The starting design was a helical minibinder of 73 residues, directed at a bacterial protein with a CMP/dCMP-type deaminase domain.

Target sequence: MQLNKHMALAKRASYKSKSKWKIGAAIIKKNKLLASAHNINKTHPKFGSGDYHMLHAEGHAIWKAIRAGHDISGATMYVYRENQNLAKPCPCCMALIREHGIKEVIYTKG

Starting binder: QSVLTIAINKLFDGDEKGFREAVKNFPSKEEFKKASETIKMFIFYEIEEASEKNKEATIKRGEKIMKIIKEAQ

The binder's third helix supplied most of the interface, with Phe42, Tyr45, Glu46 and Glu49 gathered around target Trp63. Its first helix reached target Ile66, Arg67 and Glu99, while its fourth lay against target His44, Lys46 and Phe47. All structures and binding outcomes here were computed, and none was measured.

## Trial 1: N9Q and Y45F

Binder Asn9 had no steady contact. Tyr45 lay against target Leu55, Gly59, His60 and Trp63, hydrogen-bonding to the backbone of His56 and His60. The variant came out ahead in the prediction and became the parent, the design on which further substitutions were made.

Phe45 gave up the hydrogen bonds but kept the packing and added target Ile40, while Gln9 grazed target Ile66. The ring seemed to matter more than its hydroxyl, though either substitution could have supplied the gain.

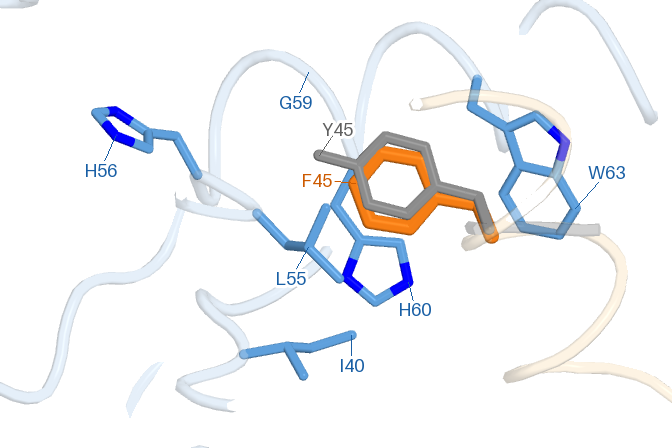
Y45F beside target Ile40, Leu55, His60 and Trp63, with the old side chain in gray, the new one in orange and target residues in blue. The close-ups each come from a single predicted structure, whose polar contacts are dashed; only those that persist from model to model count as bonds in the text.

## Trial 2: E37G, E49S and E63Q

In the parent, Glu37 had no stable partner, Glu49 hydrogen-bonded to target His60 and touched Trp63, and Glu63 met target Phe47 and formed a salt bridge with Lys46. Together these substitutions were predicted to bind worse, and they were dropped.

Ser49 lost the hydrogen bond and neutral Gln63 lost the salt bridge. Those losses probably outweighed new links from the Gly37 backbone to target Tyr52 and from binder Lys40 to target Asp51.

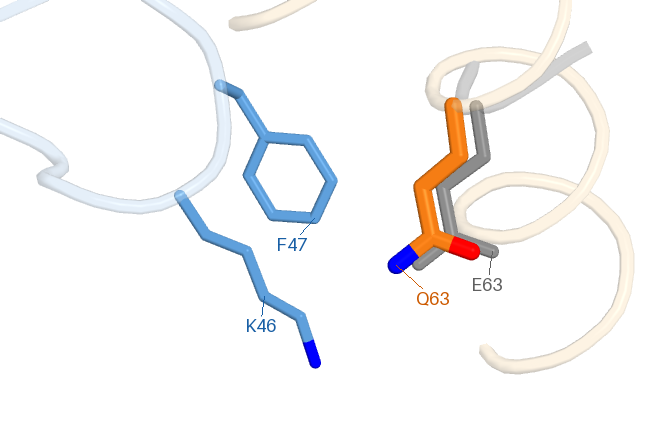
E63Q with target Lys46 and Phe47.

## Trial 3: F12Y and F45S

Binder Phe12 rested on target Trp63, Ile66 and Arg67, and Phe45 filled the site between target Leu55, His60 and Trp63. The pair fell far behind in the prediction.

Ser45 retained only Trp63, which Tyr12 no longer reached, and binder Glu46 lost its bonds to target Trp63 and Arg67. Emptying the space held by the ring at 45 was a likely cause.

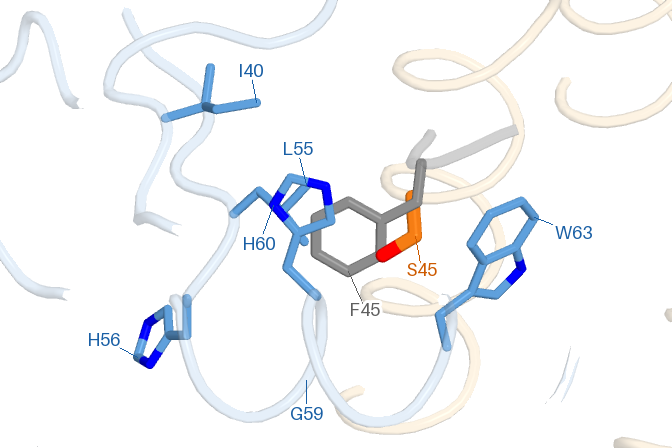
F45S among target Ile40, Leu55, His60 and Trp63.

## Trial 4: F42L and E46Y

Binder Phe42 and Glu46 both touched target Trp63, with Glu46 also hydrogen-bonding to it and pairing with target Arg67. Replacing them was expected to hurt badly.

No reliable pose emerged, so new contacts could not be read. Leucine may have covered too little surface, or tyrosine may have crowded a spot suited to a smaller polar group.

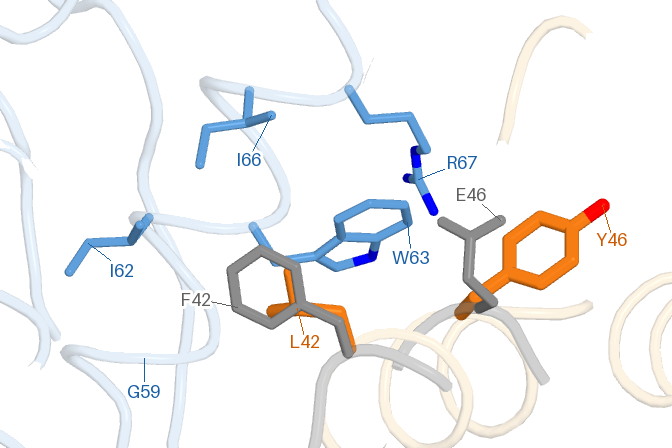
E46Y and F42L near target Ile62, Trp63 and Arg67.

## Trial 5: F12V, E46N and E48M

Binder Phe12 and Glu46 shared target Trp63 and Arg67, Phe12 also touched Ile66, and Glu48 only brushed target Ile40. This combination was predicted to be beneficial and was carried forward.

Val12 kept all three partners, Asn46 kept the Trp63 hydrogen bond, and Met48 settled against Ile40, a plausible match of nonpolar side chains. Binder Thr5 and Phe42 picked up target His100 and Ile62, respectively. Credit could not be divided, but the Arg67 salt bridge appeared dispensable.

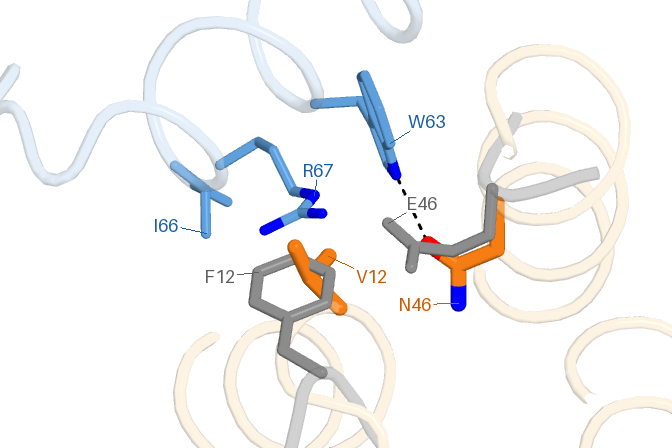
F12V and E46N beside target Trp63, Ile66 and Arg67.

## Trial 6: E37Q and E49K

Binder Glu37 lacked a lasting contact, whereas Glu49 held target His60 by a hydrogen bond and leaned on Trp63. The variant was predicted to bind far worse than the parent.

Gln37 found no partner either. Lys49 lost the hydrogen bond and brought a positive charge close to target Lys64, making the charge reversal the likelier culprit.

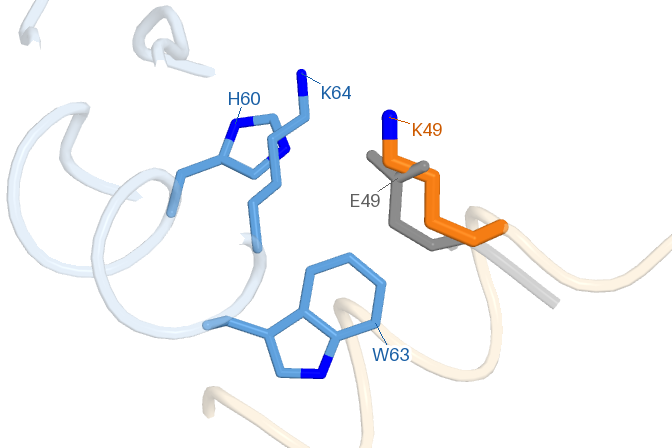
E49K with target His60, Trp63 and Lys64.

## Trial 7: S2L and N46F

These substitutions removed two hydrogen bonds, from binder Ser2 to target Glu99 and from Asn46 to target Trp63. The prediction put the result well behind.

The complex could not be modelled with confidence. Neither new side chain could replace the lost bond, and a second aromatic at 46 suggested, without isolating the effect, that bulk fitted poorly there.

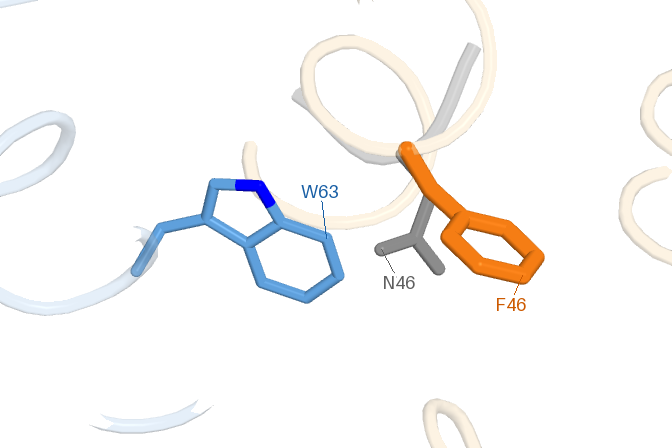
N46F next to target Trp63.

## Trial 8: V12E, E37D and F45T

Binder Val12 sat on target Trp63, Ile66 and Arg67, Glu37 had no regular partner, and Phe45 occupied the site beside target Leu55 and His60. The set was predicted to be strongly deleterious.

Its placement on the target was uncertain. Threonine probably underfilled the ring's site, and Glu12 may have put a charge against largely nonpolar surface.

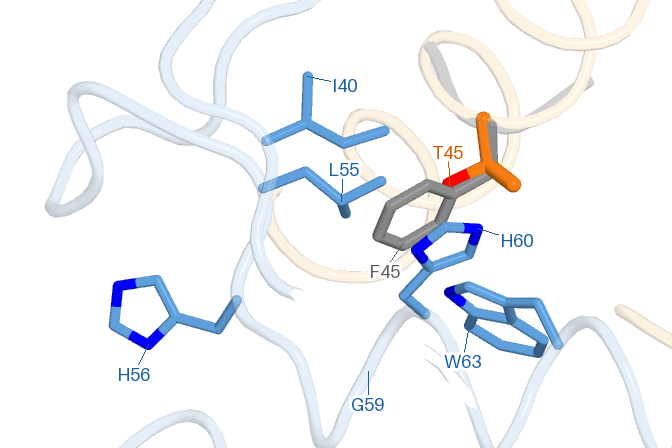
F45T with target Ile40, Leu55, His60 and Trp63.

## Trial 9: L4P, E37Q and F45I

Binder Leu4 lay against target Glu99, Glu37 remained unengaged, and Phe45 spanned target Ile40, Leu55, Gly59, His60 and Trp63. Predicted binding was much worse with these substitutions.

Ile45 missed Ile40 and Gly59, hinting that hydrophobicity could not replace a flat ring. Pro4 still touched Glu99 but may have disturbed the first helix, and Gln37 merely skimmed the target loop around Tyr52.

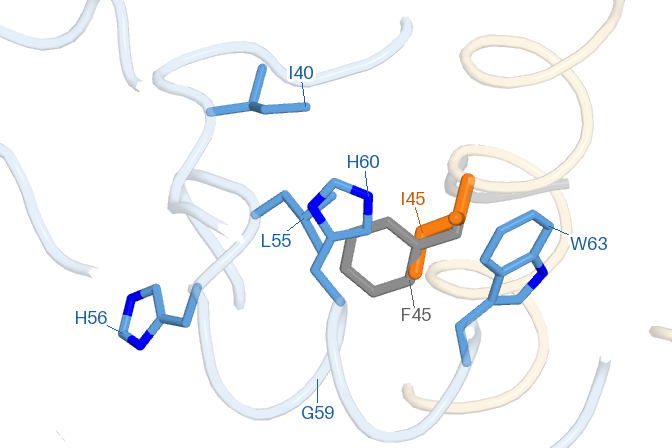
F45I among target Ile40, Leu55, Gly59, His60 and Trp63.

## Trial 10: K40L and F45Y

Binder Lys40 rested on target Tyr52, and Phe45 still held its site beside target Leu55, His60 and Trp63. The variant was predicted to bind better and became the new parent.

The restored Tyr45 again hydrogen-bonded to the backbone of target His56 and His60, and binder Gln9 bonded to that of target Ile66. Leu40 made no steady contact, and both position 45 and Met48 let go of target Ile40. The added bonds may have helped, but tyrosine and phenylalanine had each appeared in an improved variant, so neither was clearly superior.

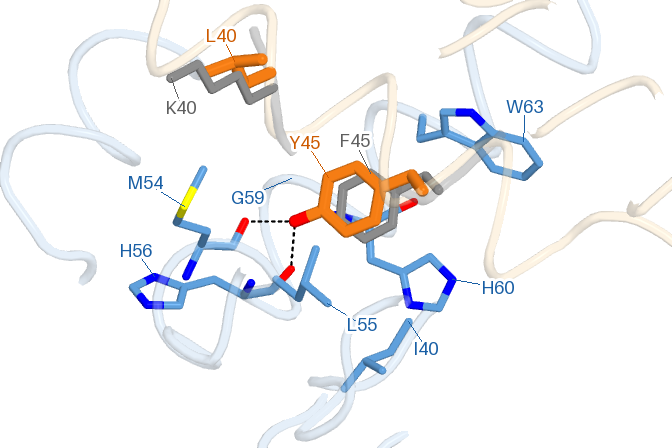
F45Y and K40L with target Leu55, His56, His60 and Trp63.

## Trial 11: I59K and G62V

On the binder's fourth helix, Ile59 touched target His44 and Gly62 lay just within reach of target Phe47. The prediction left this pair far behind.

There was no dependable pose to inspect. Lysine may have been unwelcome near target His44 and Lys46, or valine may have needed room that glycine had left free.

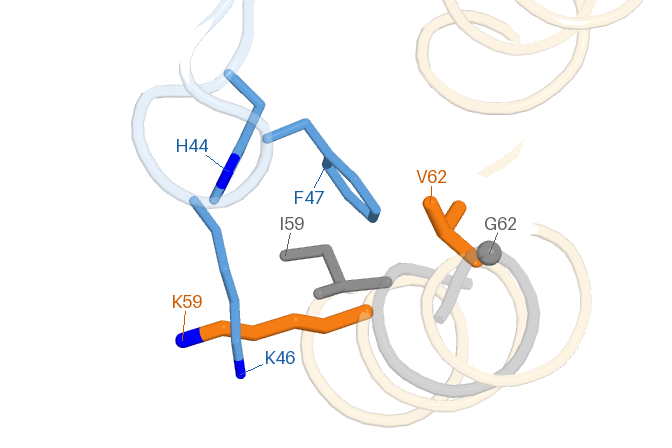
I59K and G62V, laid onto the parent's pose, near target His44, Lys46 and Phe47.

## Trial 12: E37M, F42Q and E49D

Binder Glu37 had no consistent contact, Phe42 nestled against target Ile62, Trp63 and Leu96, and Glu49 bonded to target His60. These substitutions were expected to hurt considerably.

The binder's position was left unresolved. Polar glutamine was presumably a poor match for the nonpolar patch, and the shorter aspartate may not have reached His60.

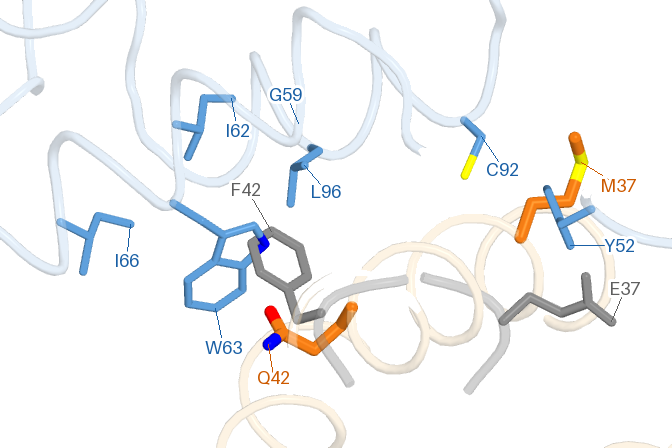
F42Q and E37M with target Tyr52, Ile62, Trp63 and Leu96.

## Trial 13: S2Q and F42Y

Binder Ser2 hydrogen-bonded to target Glu99, while Phe42 covered target Ile62, Trp63 and Leu96. The outcome was predicted to be highly deleterious.

Gln2 lost Glu99. Tyr42 gained target Ile66 and a hydrogen bond to His100 but left Ile62. Binder Thr5 came away from target Glu99 and His100, and Tyr45 lost its bond to target His56, suggesting that the hydroxyl at 42 had shifted the fit.

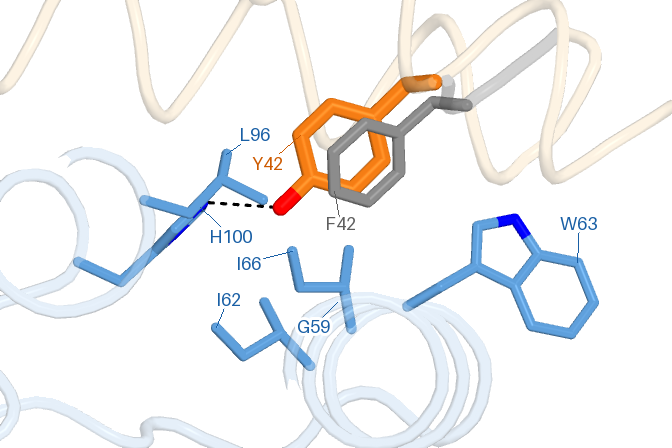
F42Y beside target Ile62, Trp63, Ile66, Leu96 and His100.

## Trial 14: I8V and L40V

Binder Ile8 lightly touched target Ile66, Leu96 and His100, and Leu40 had no steady partner. The variant came out far behind in the prediction.

Val8 met target His100 and Val40 met target Tyr52. Binder Gln9 lost its bond to target Ile66, and Thr5 traded packing on target Glu99 for a bond to its backbone. These modest shifts did not explain so large a drop.

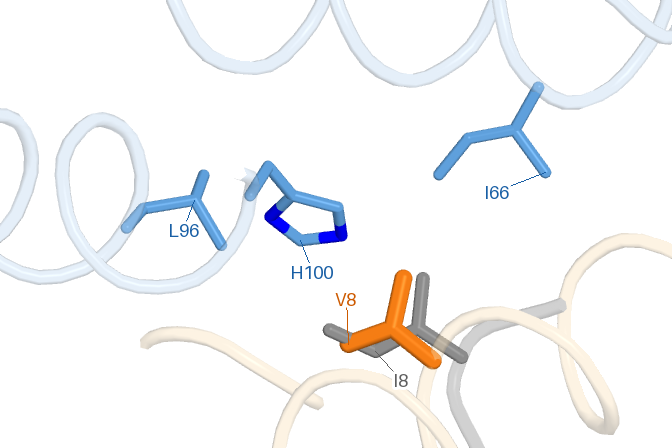
I8V near target Ile66, Leu96 and His100.

## Trial 15: D13F and K64R

Neither binder Asp13 nor Lys64 engaged the target steadily. The pair was predicted to be beneficial and was kept.

Phe13 lay against target Ile66 and Arg67, while Arg64 stayed unengaged and Gln9 lost its bond to Ile66. Extending nonpolar coverage beside binder Val12 was the probable gain, although it was not tested alone.

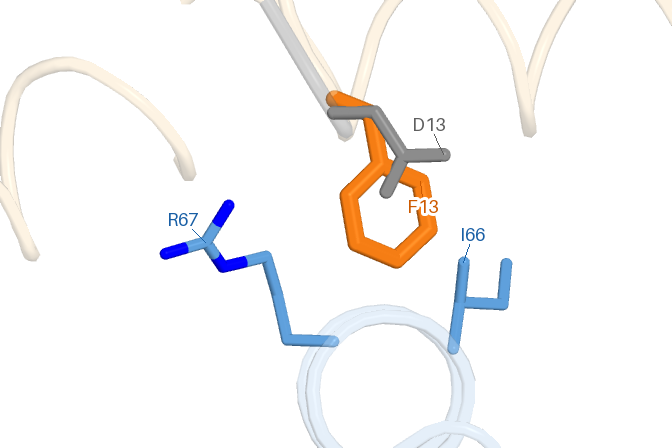
D13F with target Ile66 and Arg67.

## Trial 16: F42Y and E49Q

In the parent, Phe42 contacted target Ile62, Trp63 and Leu96, and Glu49 contacted target His60 and Trp63. The variant was predicted to bind much worse and was discarded.

Gln49 preserved both contacts, including the hydrogen bond, though not the charge. Tyr42 again lost Ile62, binder Thr38 left target Leu96, and Thr5 exchanged its packing for hydrogen bonds to target Glu99. The repeated loss of Ile62 pointed toward the tyrosine, without clearing Gln49.

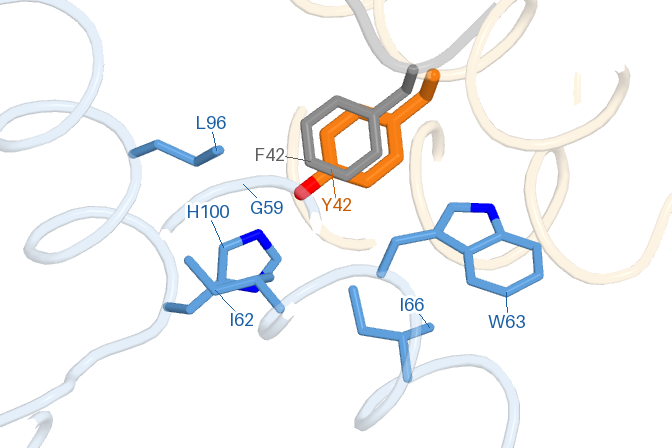
F42Y among target Ile62, Trp63, Leu96 and His100.

## The resulting design

The best design came from trial 15 and carried N9Q, F12V, D13F, K40L, E46N, E48M and K64R, with Tyr45 restored. It was predicted to bind far better than the start, through a confidently modelled interface.

Final binder: QSVLTIAIQKLVFGDEKGFREAVKNFPSKEEFKKASETILMFIFYNIMEASEKNKEATIKRGERIMKIIKEAQ

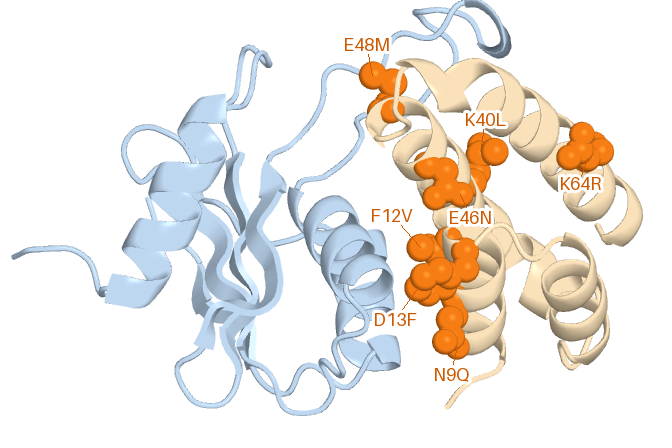
The final complex, with the target in pale blue, the binder in pale orange and side chains that differ from the start as orange spheres.

## What the target wanted

The predictions favored a binder built around target Trp63, with phenylalanine at 42 against target Ile62 and Leu96, and tyrosine or phenylalanine at 45 against target Leu55, Gly59 and His60. Beside these rings they favored asparagine or glutamate at 46, hydrogen-bonding to Trp63, and glutamate at 49, bonding to His60.

At the edges, the favored design covered target Ile66 and Arg67 with nonpolar Val12 and Phe13, and target Ile40 with Met48. It retained Ser2 against target Glu99, Ile59 against target His44 and Glu63 paired with target Lys46.

Because substitutions always came in groups, the warnings were inferences. The predictions disfavored variants with a nonaromatic residue at 45, an aromatic at 46, leucine or a polar group at 42, or a replacement for Glu49, notably a positive charge near target Lys64.